Client: The target is a DUF2461 domain-containing protein from Eubacteriales, with this sequence: MEKYFDGFPKEYIDFLWELRMNNNTEWFSENRDRYNNLLKAPMKLFAEEAADMLNSMGMGETFFPSVSRANRDIRFSKDKSPYKDRMWTVFNYGEGRWQEKCCFYFEIAPEGWCAGMGFYDAKSEYMARYRKKLTADTAGLARLNKKMKGQKIFHPDVKMYKKKFAPEGTPEELKEWYQYRNLAFSSDYKIDESLFGRLLLDEVRKGFEFLKPFFMYFKDI

The starting binder is: MWYELFSALRALQAMPDPMSAEQFMELLKKSFPDDLDDPEFQKSLDEVEKKAFEFMAEYNAKKAAQ

Backbone model:
Amino acid sequence: MEKYFDGFPKEYIDFLWELRMNNNTEWFSENRDRYNNLLKAPMKLFAEEAADMLNSMGMGETFFPSVSRANRDIRFSKDKSPYKDRMWTVFNYGEGRWQEKCCFYFEIAPEGWCAGMGFYDAKSEYMARYRKKLTADTAGLARLNKKMKGQKIFHPDVKMYKKKFAPEGTPEELKEWYQYRNLAFSSDYKIDESLFGRLLLDEVRKGFEFLKPFFMYFKDI
Amino acid sequence: MWYELFSALRALQAMPDPMSAEQFMELLKKSFPDDLDDPEFQKSLDEVEKKAFEFMAEYNAKKAAQ
């Protein structure tokens, strides 16, 4: 019985393409063992070690993983296929649902993988407090902006309002932060060798270390 | 070389009732919308397209013989 993460099996990629091409209940039922062995089991091991990693970073929270379920919620989706063709884990903490707070996350897909931090879909009440925080601590925001602009791996993964929200006098380079409809920063990696061994944990650690000051700025607003 | 495209091709080849080569190529283009102008992507896509049509021609011939 495996006790630690040692990479995703390379066959996961082929499986996710097969799932995307055969996304129906009959096929998935016949292939459930492959889903469990190629995706669910290694993701659970990854998620536990990545949560331990986050807990070592001195952020004042106790993180625990929540792995995505296979079923798609098709009620509001254009895609009516019953199963997700990707898998993620979100690192929750404290009380309440991960959907209602700023969280670190990791996702694998047939096209690649990412690590990130933010919300799936932040409520307008949070985004109102977000904009107030930007104004209350513009010096802190300027430091975050400098970190974001100083690298090419992580980027905002959000839609923008067209309406301008920035108060008069806001520095030009900071105005974009007010336009976000959601809060999420994510990498966009292609399939690479890091997925298939323990080196993935090292790469994810680097990403979460980069995202830590953003998390700390936004987590309690 | 775009590993992701060849992985998708292997998945097509593993399907018990594969989609048409045309549908498969549309799926690939939809999956990588930001890469369509990349010459290396197009080179891999062209090679995968050739193999997908060859595979489906063989599959359809074998199915008709049964």

Consultant: All structures and effects here come from comparing computed predictions, not from measurements.

Client: What does Ser7Tyr/Ser31Tyr do to the binder?

Consultant: The predicted effect is strongly negative. Ser7 in helix 1 hydrogen-bonds to the target's Asp14, and Ser31 in helix 2 to its Arg20. The tyrosines touch the target but lose those bonds, and contacts elsewhere slip too. The rings may be too bulky, though either mutation could be responsible.

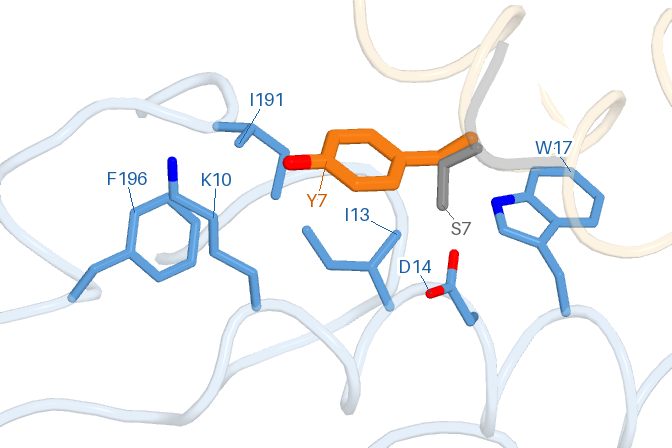
Ser7Tyr near target Ile13, Asp14 and Trp17, with the old side chain gray, the new one orange and target residues blue. Each close-up shows one of several predicted models, with close polar atoms joined by dashes; only those that persist from model to model count as bonds in the text.

Client: How about Asp46Ala?

Consultant: The predicted effect is about neutral. Neither residue at this helix 3 position keeps contact with the target. The starting sequence remains the working design.

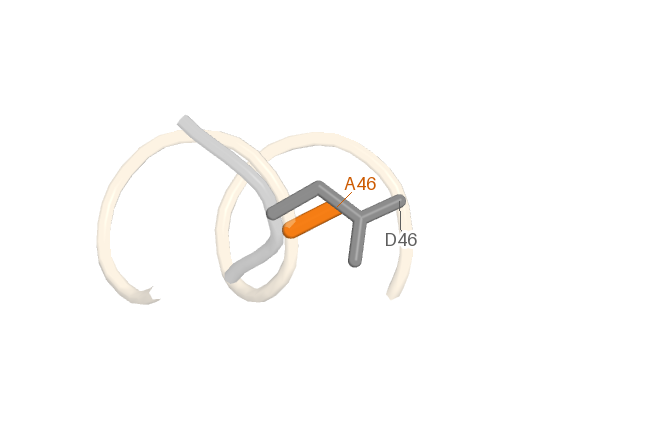
Asp46Ala, with no target residue near enough to draw.

Client: And Ser7His/Arg10Asn?

Consultant: It is about as likely to bind, by the model, and is not kept. Arg10's salt bridge to target Asp14 gives way to a glancing contact. His7 still hydrogen-bonds to that aspartate and also rests against target Ile13, which may compensate.

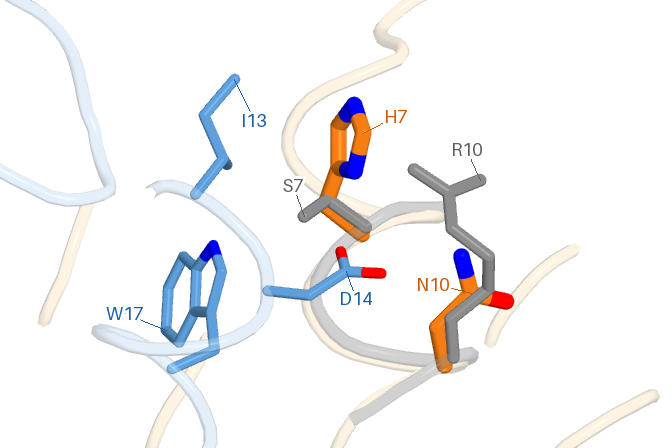
Ser7His/Arg10Asn beside target Ile13, Asp14 and Trp17.

Client: What happens with Ala8Ile/Ala14Ile?

Consultant: Binding becomes far less likely, by the model, and no reliable placement emerges. In helix 1, Ala8 sits against target Trp17, while Ala14 only grazes target Glu18. A branched side chain may not fit beside the tryptophan, but this step cannot separate the mutations.

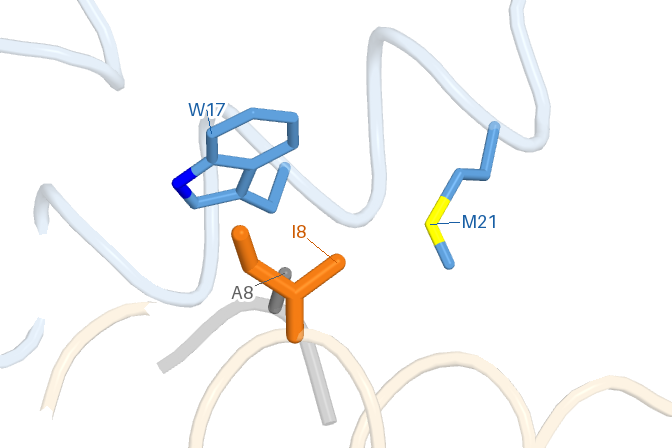
Ala8Ile beside target Trp17 and Met21.

Client: What about Arg10Phe?

Consultant: Its predicted effect is negative. The uncharged ring cannot replace the salt bridge to target Asp14 and finds no lasting contact. The binder's Ser7 also loses its bond to that aspartate's backbone, suggesting that arginine helps seat this part of helix 1.

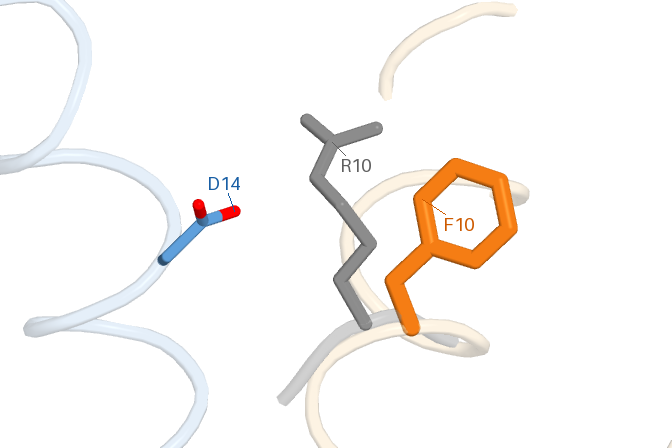
Arg10Phe with target Asp14.

Client: How does Leu27Phe/Leu28Arg fare?

Consultant: By the model, it is much less likely to bind. These helix 2 leucines cover target Met21 and Trp17, respectively. The variant has no dependable docked position, so I can only infer that extra bulk, a charge or both disrupt this hydrophobic patch.

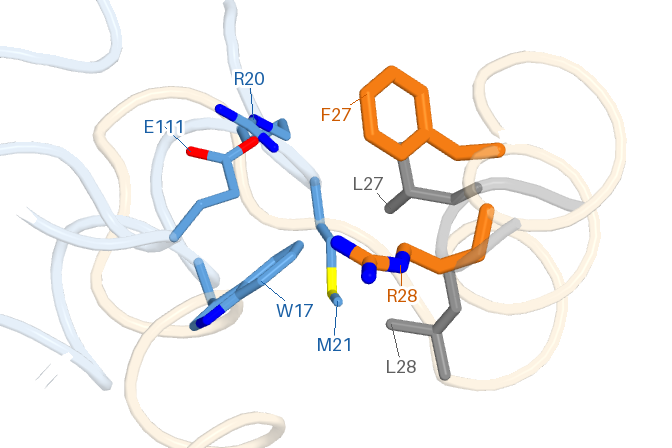
Leu27Phe/Leu28Arg laid onto the working design's pose, near target Trp17, Arg20 and Met21.

Client: And Ala11Ile/Asp35Gln?

Consultant: The predicted effect is negative. Ile11 keeps alanine's contacts with target Trp17, Glu18 and Met21 and also reaches Asp14, but the binder's Ser7 loses its hydrogen bonds there, perhaps through crowding. In the loop after helix 2, Gln35 gives up a salt bridge to target Lys190. Either change could matter.

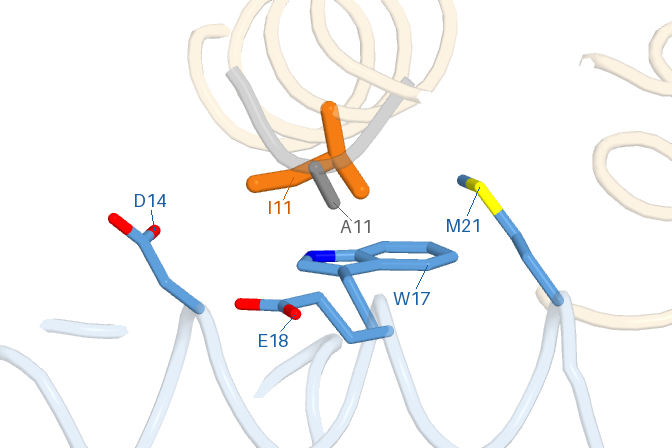
Ala11Ile among target Asp14, Trp17, Glu18 and Met21.

Client: What does Trp2Tyr do?

Consultant: It makes binding more likely, by the model, and enters the working design. Both rings, just ahead of helix 1, lie against target Lys190. The binder's Tyr3 gains contact with target Phe196 and a hydrogen bond to the backbone of target Lys10, while its Glu4 loses contact with target Glu111 and a bond to Ile191. The smaller ring may let this end settle differently.

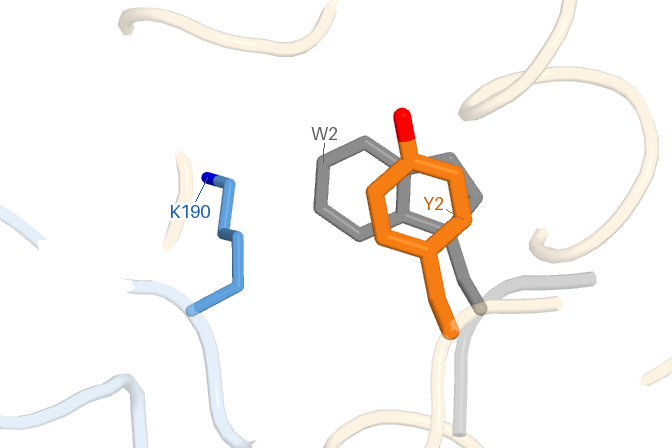
Trp2Tyr beside target Lys190.

Client: What about Arg10Asn on that design?

Consultant: The predicted effect is large and negative. Asparagine scarcely reaches target Asp14, so the salt bridge goes, and the binder's Tyr3 loses its new contacts. This mutation was tolerated alongside His7, which hints at compensation, although position 2 also differed then.

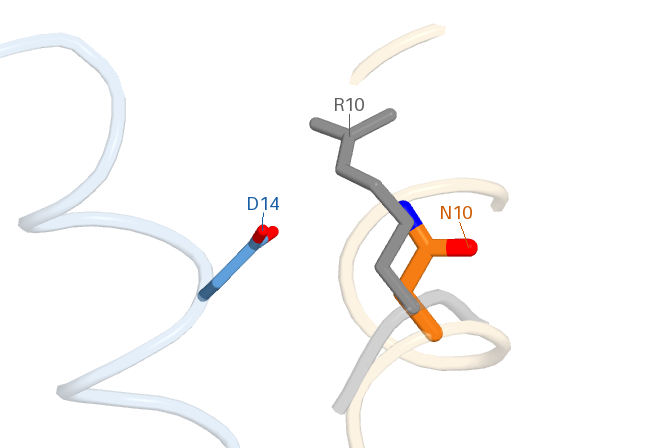
Arg10Asn with target Asp14.

Client: How about Met15Ser/Ser44Asp?

Consultant: The predicted effect is positive, and both mutations are carried forward. In the loop after helix 1, Met15 leans on target Met21 and Asn22. Serine instead hydrogen-bonds to that asparagine, and the binder's Pro16 now meets target Trp27. Position 44 in helix 3 has no lasting contact either way, so the loop is the likelier explanation, though it is not isolated.

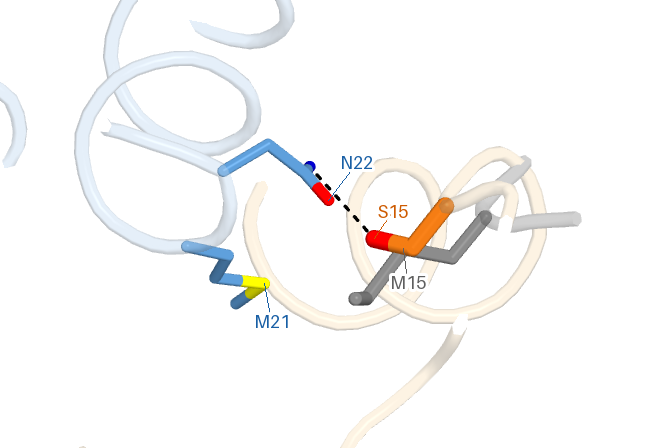
Met15Ser near target Met21 and Asn22.

Client: What comes of Ala11Asp/Phe32Leu?

Consultant: That variant is far less likely to bind, by the model, and cannot be placed with confidence. Aspartate would put a negative charge against target Trp17, Met21 and the acidic Glu18. Leucine removes a loop ring that touches target Trp17 and Glu111. Both are plausible costs.

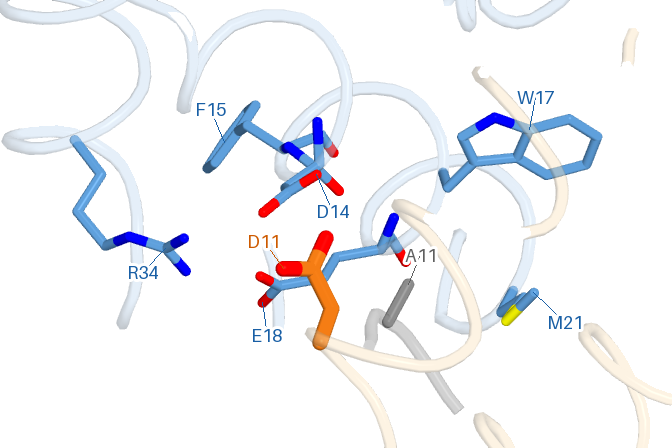
Ala11Asp laid onto the working design's pose, near target Trp17, Glu18 and Met21.

Client: And Ala61Lys?

Consultant: The predicted chance of binding is essentially unchanged. Neither side chain engages the target from this part of helix 3, and the working design keeps alanine.

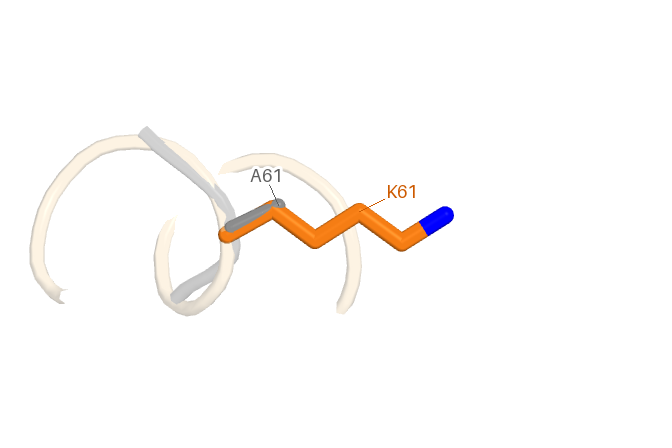
Ala61Lys, with no target residue within drawing range.

Client: What does Ala14Glu/Asp35Glu give?

Consultant: A strongly negative predicted effect. Glu14 loses alanine's faint touch with target Glu18, possibly through charge repulsion. Glu35 keeps its charge but loses the salt bridge to target Lys190. These small contact changes do not fully explain so large a drop.

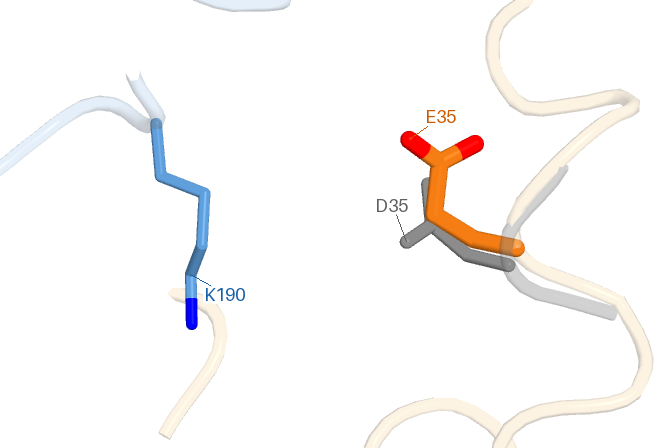
Asp35Glu with target Lys190.

Client: How does Glu4Ala/Gln13Lys do?

Consultant: It is more likely to bind, by the model, and becomes the working design. Ala4 retains a backbone hydrogen bond to target Trp17 and contact with target Ile191. Position 13, also in helix 1, stays out of steady contact. Removing an acid near target Glu111 may ease repulsion, or lysine may improve the charge balance. The binder's Ser31 takes over from Leu27 in touching target Trp17, and its Asp35 loses the salt bridge, which therefore seems dispensable.

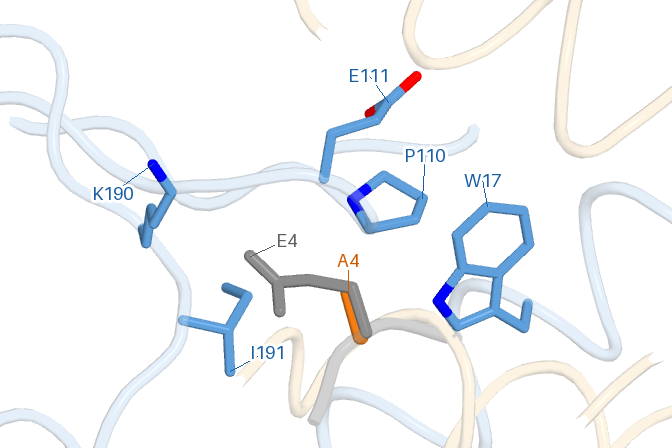
Glu4Ala near target Trp17, Glu111 and Ile191.

Client: What about Leu27Arg/Phe32Met?

Consultant: Here the predicted effect is negative. Arg27 leaves target Met21 and only brushes Arg20, while Met32 keeps target Glu111 but loses Trp17. The binder's Ser31 also comes off that tryptophan. Its Asp35 salt bridge returns, apparently without making up for the lost hydrophobic cover.

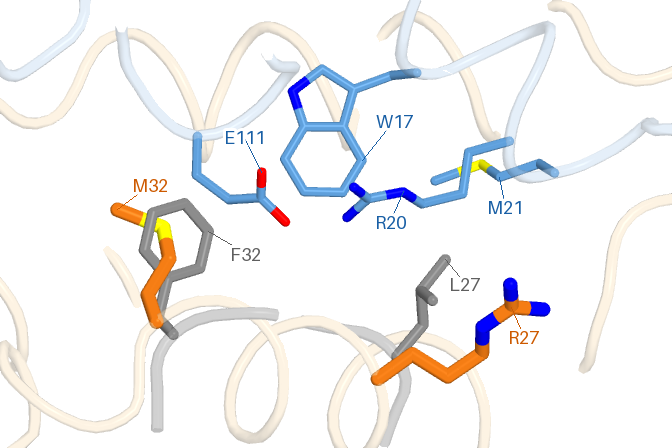
Leu27Arg/Phe32Met near target Trp17, Arg20, Met21 and Glu111.

Client: And Tyr2Trp/Ala57Lys?

Consultant: The predicted effect is roughly neutral, so neither is kept. Tryptophan still touches target Lys190 but lacks the hydrogen bond that tyrosine now makes, and position 57 in helix 3 stays clear of the target. The contacts do not explain why tyrosine's earlier advantage fades; Lys57 or the intervening mutations may matter.

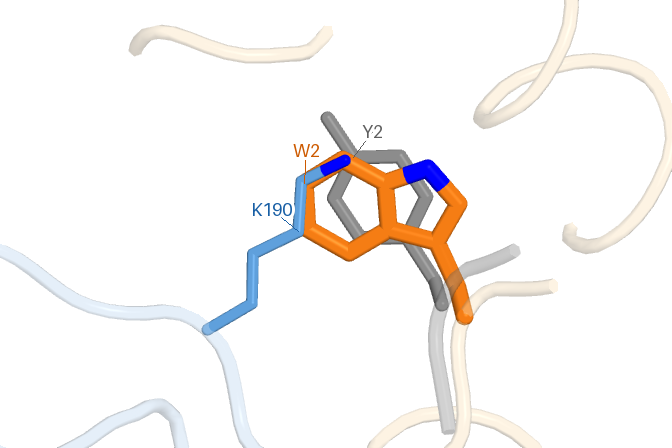
Tyr2Trp beside target Lys190.

Client: What does Tyr2Phe do?

Consultant: It leaves binding about as likely, by the model. Phenylalanine keeps the ring contact with target Lys190 without the hydrogen bond, suggesting that the hydroxyl adds little. Tyr2 stays.

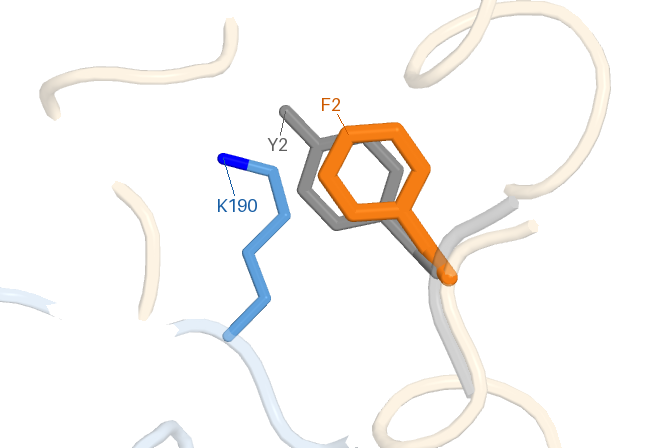
Tyr2Phe beside target Lys190.

Client: Which design is best overall?

Consultant: The one carrying Trp2Tyr/Glu4Ala/Gln13Lys/Met15Ser/Ser44Asp, which by the model is far more likely to bind than the start: MYYALFSALRALKASPDPMSAEQFMELLKKSFPDDLDDPEFQKDLDEVEKKAFEFMAEYNAKKAAQ

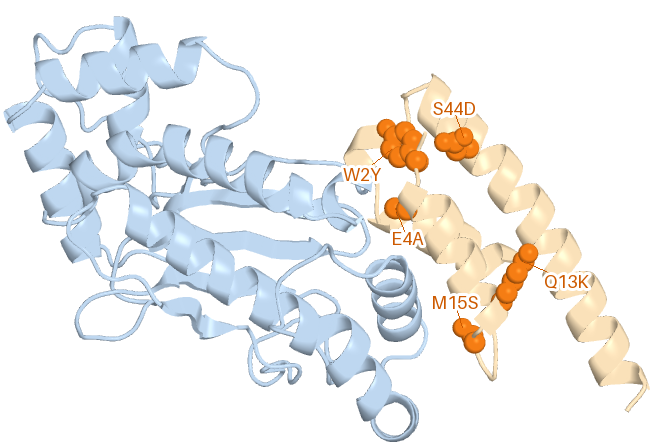
The final complex, with the target pale blue, the binder pale orange and side chains that differ from the start as orange spheres.

Client: What does this target want from a binder?

Consultant: The predictions favor close hydrophobic cover over target Trp17 and Met21. The binder supplies it with small alanines at 8 and 11, along with Met19, Phe24, Leu27, Leu28 and Phe32. Around that patch, they favor Ser7 and a positively charged Arg10 facing target Asp14, Ser31 bonding to target Arg20, and Ser15 bonding to target Asn22, with Pro16 against target Trp27.

At the binder's N-terminus, they favor an aromatic ring at position 2 against target Lys190, Tyr3 against target Ile13, Ile191 and Phe196, and a small, neutral residue at 4. The helix 3 positions tried appear tolerant.

They argue against removing Arg10 on its own, adding bulk at 8 or 11, putting tyrosines at both 7 and 31, pairing glutamates at 14 and 35, or placing charge at 11, 27 or 28. Most of this evidence comes from paired mutations, so the overall pattern is firmer than the advice on individual positions.